Side-chain edits in a helical minibinder against a DUF5615 domain-containing protein

The starting design is a 79-residue minibinder that lays its first and third helices against a mostly helical surface of a DUF5615 domain-containing protein. Every structure and effect described here is computed, not measured.

Target sequence: MKLLLDENLPKRLKADLTPHEVYTVRDLGWNGIKNGELLKLMQKDEFDVLLTFDKNIQYQQNFQKYPLPVLVLNARDNTYLTLSQLVPQIIAVLNGTLQPGGTIVNI

Starting binder: SEEERREARRSFRRGSRAHRELVRLIFARASDREIRRAAERMRSAVEASSDRTNRELFRRLFERIMLELAELRARRARQ

A model of the two together, with the target as the first chain:
């Protein structure tokens, strides 16, 4: 799948998600783009999933208009050491059936 | 087979526990000895897994964690 890491996620997560095709917001020059416009750009560029630390995104966007799966990483902070603990569950969720809208990923 | 799936789940849980403990000790600034023992436990859990997918996953995570630890120690030494 083609995955986008939100700007709040450490870029070191990219290598942990191999063999998926993974980009960061920074890779694409999309820094500072608001969530509604981001989802539209992702849809245009054929991204499959957004990964984010922004827990509020699940309440702010109309996923009926932009039917994109979003994985919301639930952790105490966004450091690589902390988020690395979620990687096994992220992979398990990506290998399952994804629904449009937010899915919370826990340890 | 069902036995293979049970072992994969056990392997996944062992790897995840060892991973969380290692990270906890790093954040707690545990002694180098304690961190080394936790790292060995994680590596051992990886090596004990018969499931290739879980073994590769936790091996990569272990390698990345050890790189992050080295960088963290270097940063702390400059302070």
């Amino acid at each position: 799948m083609k995955l986008l890491l939100d700007e709040n996620l450490p870029k070191r997560l990219k290598a942990d998600l191999t063999p998926h095709e993974v980009y960061t917001v920074r890779d694409l020059g999309w820094n500072g783009i608001k969530n509604g416009e981001l989802l539209k750009l992702m849809q245009k560029d054929e991204f499959d999933v957004l990964l984010t630390f922004d827990k509020n995104i699940q309440y702010q966007q109309n996923f009926q208009k932009y039917p994109l799966p979003v994985l919301v990483l639930n952790a105490r902070d966004n450091t690589y050491l902390t988020l690395s603990q979620l990687v096994p569950q992220i992979i398990a969720v990506l290998n399952g059936t994804l629904q449009p809208g937010g899915t919370i990923v826990n340890i | 087979s069902e036995e293979e799936r049970r072992e994969a789940r056990r392997s996944f849980r062992r790897g995840s526990r060892a991973h969380r403990e290692l990270v906890r000790l790093i954040f707690a600034r545990a002694s180098d000895r304690e961190i080394r023992r936790a790292a060995e436990r994680m590596r051992s859990a990886v090596e004990a897994s018969s499931d290739r997918t879980n073994r590769e996953l936790f091996r990569r995570l272990f390698e990345r964690i050890m790189l992050e630890l080295a960088e963290l120690r270097a940063r702390r030494a400059r302070q």

On the binder's first helix, Phe12 rests on target Pro88, His19 hydrogen-bonds to target Ser84, and Arg20, Val23 and Phe27 together cover target Ile107, Gln85 and Leu81. On its third helix, Leu57, Phe58 and Leu61 gather around the same proline, while Ile65 meets target Leu81. Binder Arg64 forms a salt bridge with target Asp16, and binder Glu68 and Glu71 pair with target Arg12. This design is the current lead at the outset, and each variant is built on whichever design holds that place.

The first variant is Phe58→Ile, on the third helix, where the ring packs against target Pro88. Against the current lead, the edit is predicted to leave a poorer binder. The variant has no reliable placement on the target, so its contacts can't be read. A shorter, branched side chain may cover the proline less well than a flat ring.

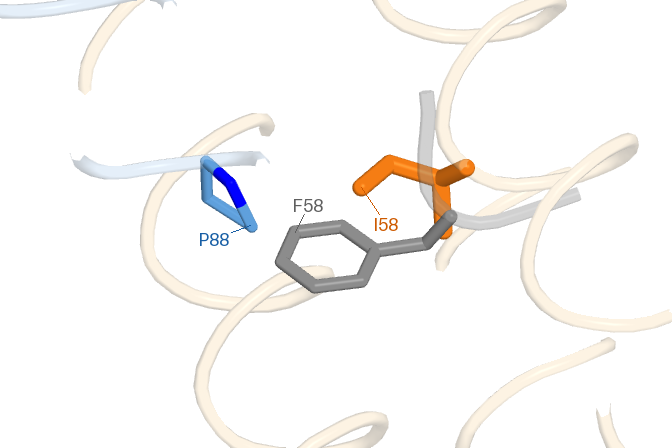
Phe58→Ile beside target Pro88, with the old side chain in gray, the new one in orange and the target in blue. Each close-up shows one of several predicted models, with close polar atoms joined by dashes; the description keeps to bonds found in a majority of the models.

Leu61→Glu replaces a third-helix leucine lying on target Val87 and Pro88. Bearing this edit, the binder is expected to bind less strongly. Its position is uncertain, but burying a carboxylate against two nonpolar residues is a likely cost.

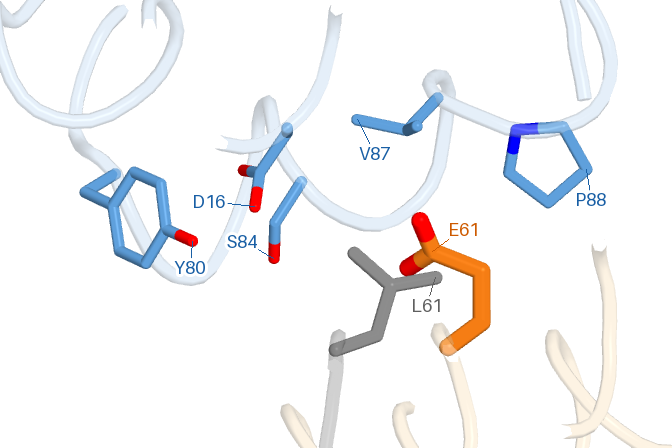
Leu61→Glu with target Asp16, Tyr80, Ser84, Val87 and Pro88.

Ile65→Tyr/Glu68→Tyr changes two third-helix residues that touch target Leu81, with the glutamate also reaching target Arg12 and Tyr80. The predicted effect is unfavorable, and no dependable pose emerges. Two large rings may crowd this patch, though neither can be blamed individually.

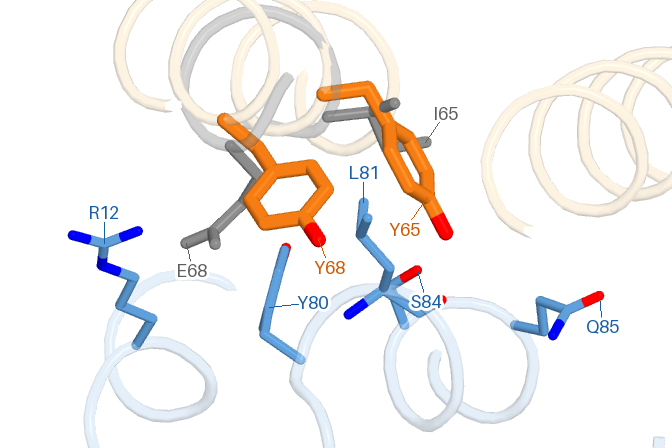
Ile65→Tyr/Glu68→Tyr overlaid on the lead's pose, with target Arg12, Tyr80, Leu81, Ser84 and Gln85.

Leu61→Gln/Glu68→Arg alters the contact with target Val87 and Pro88 along with a salt bridge to target Arg12. The pair is predicted to make a poorer binder than the current lead, with an unresolved pose. Lost hydrophobic packing and repulsion between arginines are both plausible causes.

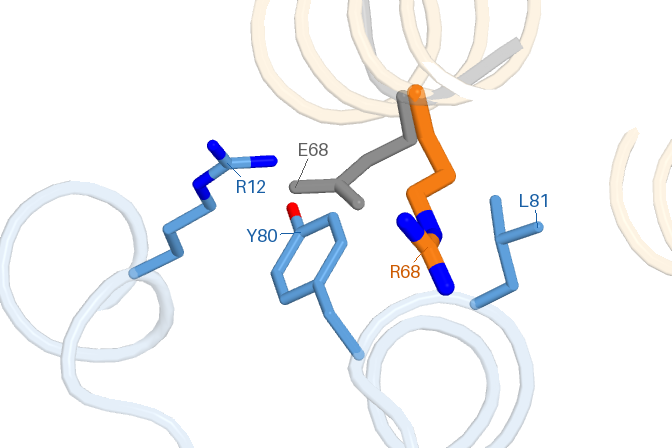
Glu68→Arg overlaid on the lead's pose, near target Arg12, Tyr80 and Leu81.

Glu68→Ala trims the side chain that touches target Arg12, Tyr80 and Leu81 down to a methyl group. With it, the binder is modelled to bind about as strongly as before, and the lead stays as it is. Alanine keeps only the contact with target Leu81. This salt bridge therefore seems dispensable in the starting design, perhaps because binder Glu71 can pair with the same arginine.

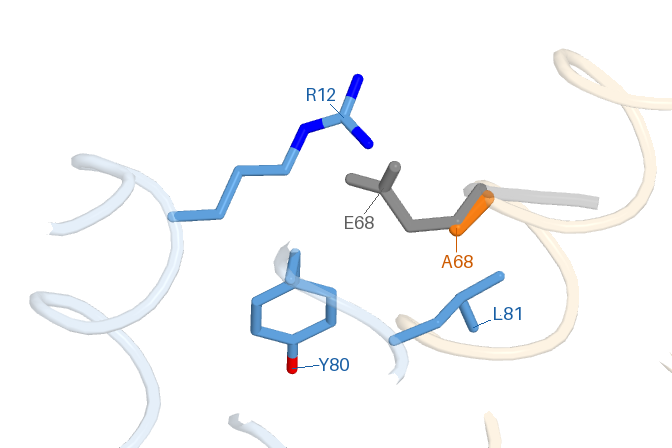
Glu68→Ala with target Arg12, Tyr80 and Leu81.

Leu61→Arg/Glu68→Leu puts a charge at the site facing target Val87 and Pro88 and removes one facing target Arg12. The computed effect is unfavorable. There is no trustworthy pose to inspect, but arginine could be a poor match for the nonpolar patch, and the new leucine may also contribute.

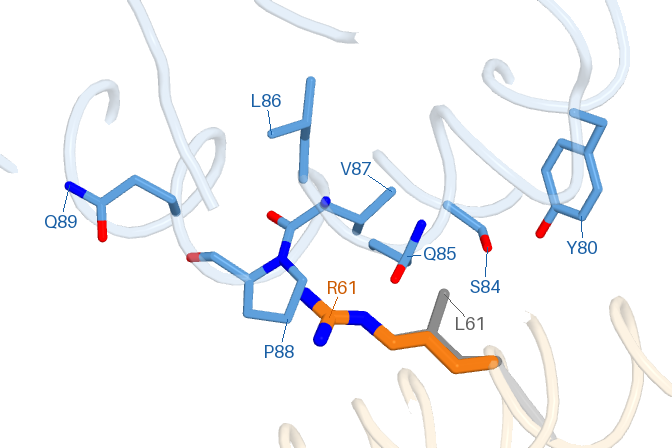
Leu61→Arg overlaid on the lead's pose, with target Tyr80 and Ser84 through Gln89.

Arg20→Ile/Glu68→Gln edits both helices, at the arginine lying on target Gln85 and Ile107 and the glutamate paired with target Arg12. Relative to the current lead, the prediction is a poorer binder. It finds no clear seat on the target, and the two edits' effects can't be separated.

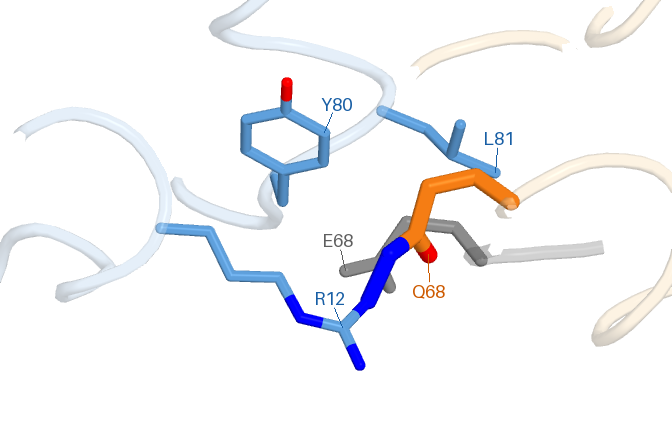
Glu68→Gln with target Arg12, Tyr80 and Leu81.

Glu68→Asp keeps the charge but shortens the side chain spanning target Arg12, Tyr80 and Leu81. Carrying it, the binder is predicted to bind less strongly, and its placement is unreliable. Since alanine is tolerated, lost reach alone is an unlikely explanation. The shorter acid may hold its charge in an awkward spot, and aspartate is also a poorer helix former.

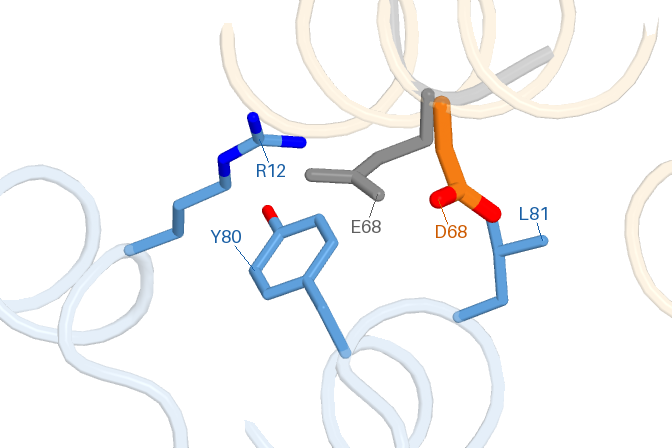
Glu68→Asp overlaid on the lead's pose, with target Arg12, Tyr80 and Leu81.

Leu57→Phe enlarges a third-helix residue that sits against target Pro88. The modelled effect is unfavorable, with no settled pose. Both side chains are hydrophobic, which suggests that size or shape matters here.

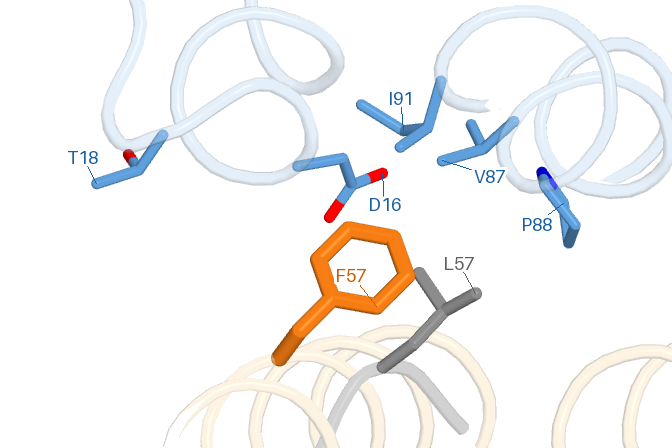
Leu57→Phe among target Asp16, Thr18, Val87, Pro88 and Ile91.

Arg20→Trp puts an indole where the first-helix arginine meets target Gln85 and Ile107. This is expected to leave the binder poorer than the current lead. The complex is too uncertain to show why, though a broad, rigid ring may fit less easily than a flexible chain.

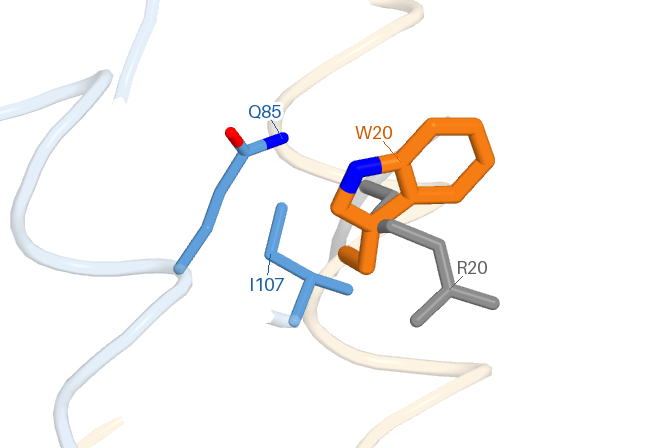
Arg20→Trp beside target Gln85 and Ile107.

Phe12→Ala/Glu68→Trp removes a first-helix ring from target Pro88 and adds one at the site touching target Arg12, Tyr80 and Leu81. With both edits, the binder is predicted to hold the target less strongly, and no convincing pose appears. Uncovering the proline, crowding the other site, or both could be responsible.

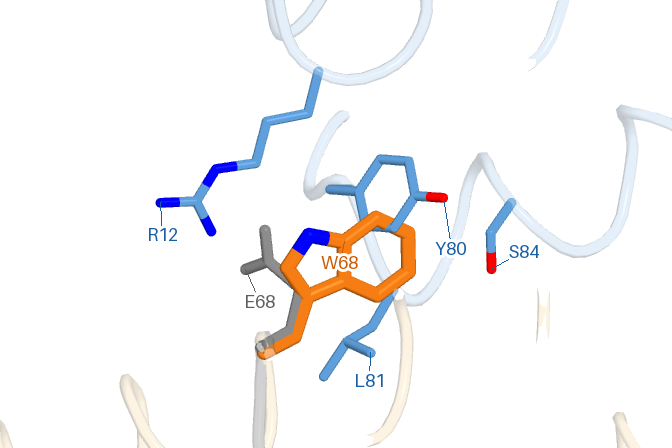
Glu68→Trp overlaid on the lead's pose, with target Arg12, Tyr80, Leu81 and Ser84.

Arg20→Lys/Leu57→His keeps a positive charge beside target Gln85 and Ile107 and makes a contact with target Pro88 more polar. The pair computes as unfavorable, without a well-defined placement. Histidine may suit the proline patch less well than leucine, but the lysine can't be excluded as a cause.

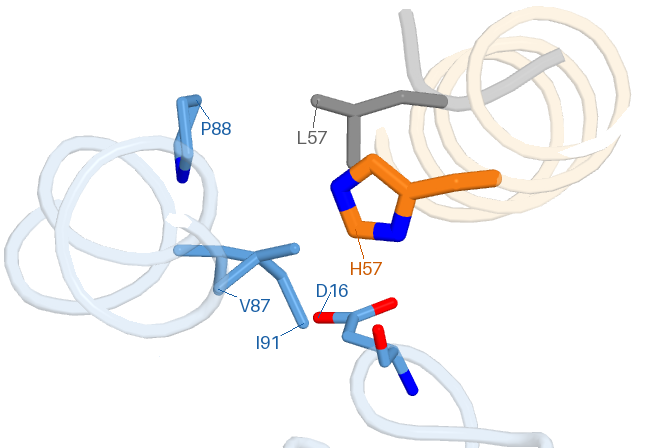
Leu57→His with target Asp16, Val87, Pro88 and Ile91.

Arg20→His sets a small polar ring where arginine packs against target Gln85 and Ile107. Against the current lead, it is predicted to give a better binder, and the edit is carried forward. The histidine keeps both contacts and adds a hydrogen bond to the backbone of target Gln85. A compact side chain with a well-placed polar atom seems to suit this spot, which would fit the poorer results for tryptophan and for the pairs containing isoleucine or lysine.

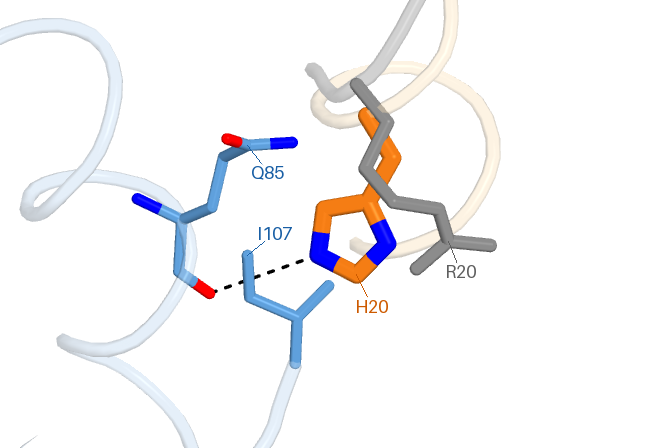
Arg20→His beside target Gln85 and Ile107.

Arg64→His comes next, on the third helix. This arginine, paired with target Asp16 in the starting model, lies on target Tyr80 in the current lead and close to the like charge of target Arg12. Bearing the edit, the binder is predicted to bind much more strongly, and it becomes the current lead.

Binder His64 nestles against target Arg12, Ala15 and Tyr80 and hydrogen-bonds to target Asp16. Binder Leu61 now reaches that aspartate too, while binder His20 loses touch with target Ile107 and binder Glu68 stops packing against target Arg12, though their salt bridge remains. The gain probably comes from relieving charge repulsion with a mostly neutral ring that still offers the aspartate a partner.

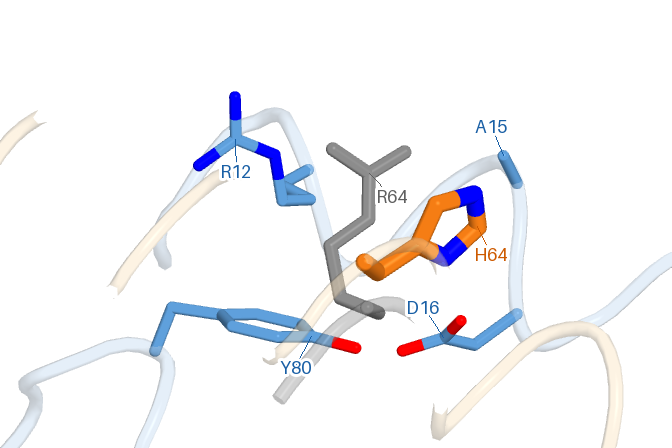
Arg64→His with target Arg12, Ala15, Asp16 and Tyr80.

His19→Ser/Glu68→Asp shortens two side chains. The histidine hydrogen-bonds to target Ser84 and leans on target Gln85, while the glutamate bridges to target Arg12 and lies on target Tyr80 and Leu81. The predicted effect is strongly unfavorable. The aspartate retains the glutamate's contacts, but the serine only grazes target Pro88. Binder Val23 and Ile65 come off target Leu81, and binder Leu61 off target Asp16, although other contacts form along the first helix. Losing the histidine looks costly, but aspartate alone was unfavorable earlier, so both edits may contribute.

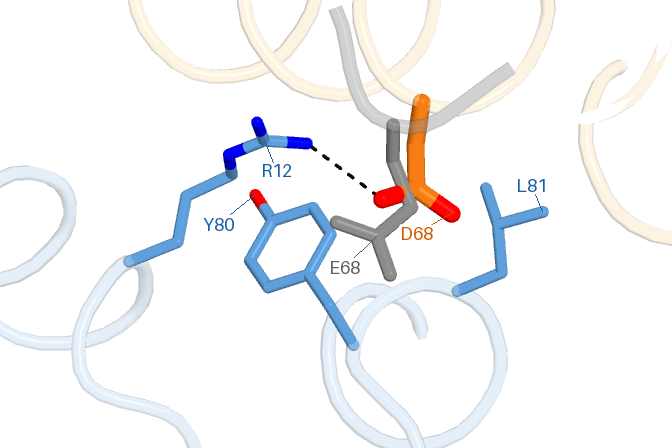
Glu68→Asp with target Arg12, Tyr80 and Leu81.

Ile65→Tyr, now on its own, replaces the third-helix residue resting on target Leu81. Compared with the current lead, it is predicted to yield a poorer binder. The tyrosine hydrogen-bonds to target Asp16 instead, and the pose shifts. Binder Phe12 picks up target Gln89 and Ala92, while binder His19 leaves target Ser84 and Gln85 for Pro88. The ring apparently doesn't fit the isoleucine's place, and its new bond seems not to repay the displacement.

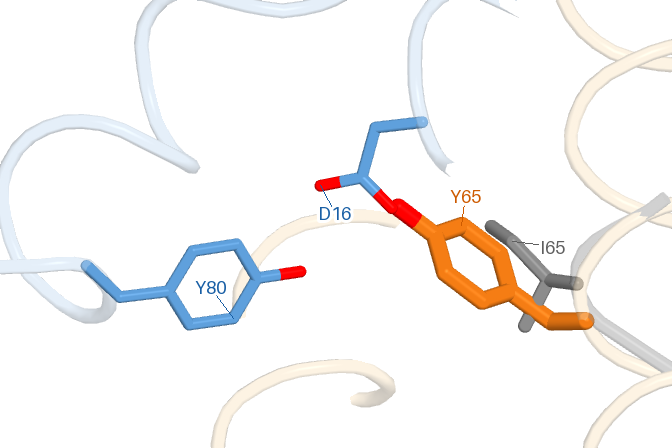
Ile65→Tyr with target Asp16 and Tyr80, the lead overlaid on the variant's pose.

Glu68→Gln keeps the shape of the residue on target Tyr80 and Leu81 but removes the charge that pairs with target Arg12. With this edit, the binder is expected to bind far less strongly. It adopts a different pose, in which the glutamine merely brushes target Ala15 and Asp16. The charge may help position this lead, although the earlier tolerance of alanine shows that the salt bridge isn't always needed.

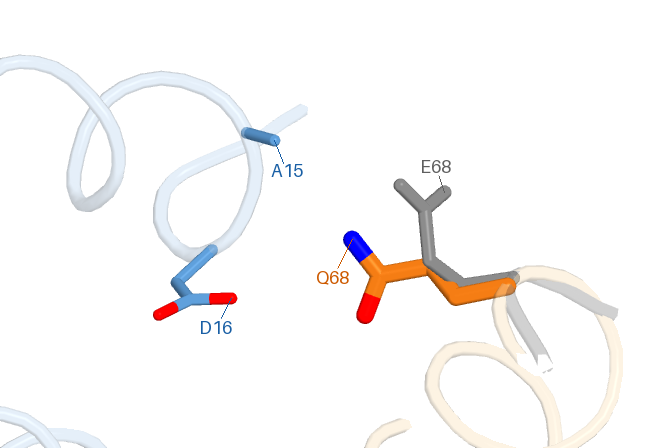
Glu68→Gln with target Ala15 and Asp16, the lead overlaid on the variant's pose.

Glu68→Leu offers a hydrophobic side chain to the same target trio of Arg12, Tyr80 and Leu81. The computed effect is strongly unfavorable. Leucine touches only target Leu81, and the binder slides. Its Phe12 gains target Ile91 and its Arg60 pairs with target Asp16, but its His19 and His20 lose target Ser84 and Gln85, respectively. Perhaps a sizeable side chain fits here only when a salt bridge holds it, or perhaps this lead depends on the charge more than the start did. Alanine was tried only in the starting design, so the question stays open.

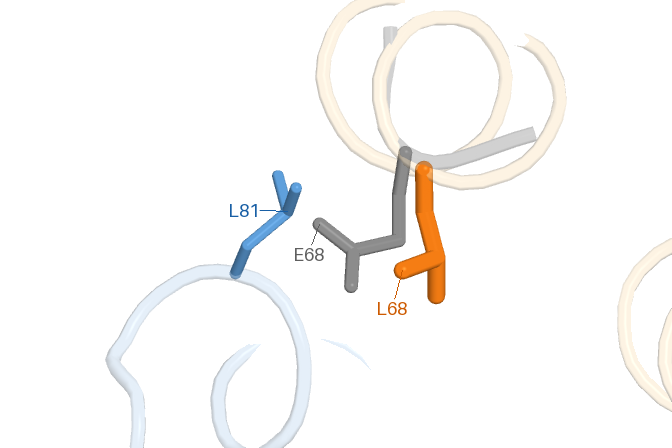
Glu68→Leu with target Leu81, the lead overlaid on the variant's pose.

Phe27→Lys/Leu67→Glu exchanges two hydrophobic residues for charged ones. The first-helix phenylalanine packs against target Leu81, and the third-helix leucine only just reaches target Arg12. Against the current lead, the pair is predicted to make a better binder, and both edits are kept. Binder Lys27 forms a salt bridge with target Asp77 and hydrogen-bonds to target Thr79 and Thr82, while binder Glu67 bridges to target Arg12. Binder Glu68 packs against that arginine again, and binder Phe58 parts from target Pro88. Matching charges at the rim of the interface probably explains the gain, though neither edit is tested alone.

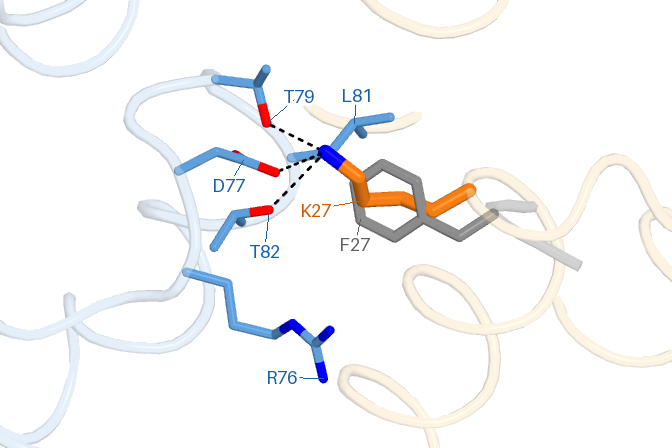
Phe27→Lys with target Arg76, Asp77, Thr79, Leu81 and Thr82.

The best design overall carries Arg20→His/Phe27→Lys/Arg64→His/Leu67→Glu. It is predicted to be a far better binder than the start, and its interface is modelled with confidence.

Final binder: SEEERREARRSFRRGSRAHHELVRLIKARASDREIRRAAERMRSAVEASSDRTNRELFRRLFEHIMEELAELRARRARQ

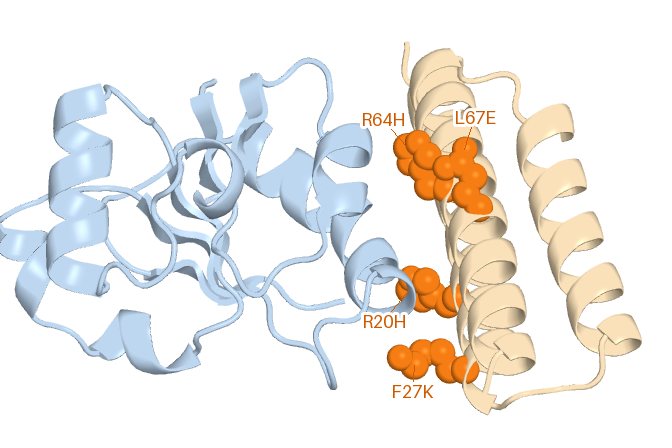
The whole final complex, with the target in pale blue, the binder in pale orange and the side chains that differ from the start as orange spheres.

For this target, the predictions favor hydrophobic cover over two patches. Binder Phe12, Leu57 and Leu61 surround target Pro88, and binder Val23, Ile26 and Ile65 cover target Leu81. Phenylalanine is also preferred to isoleucine at binder position 58, at least in the starting design. Compact polar rings suit the sites alongside these patches, with binder His19 bonding to target Ser84, binder His20 lying on target Gln85 and binder His64 bonding to target Asp16. At the rim, the favored design matches charges, setting its Glu67, Glu68 and Glu71 around target Arg12 and its Lys27 beside target Asp77 and the nearby threonines.

On the binder, the predictions argue against bulkier aromatics at positions 20, 57 and 65, polar or charged residues at 61, and arginine at 64, next to target Arg12. Variants that shrink binder Phe12 or His19 also fare worse, though each carries a second edit. At binder position 68 they favor keeping glutamate: alanine is tolerated in the starting design, but even close relatives such as aspartate and glutamine lower the predicted binding.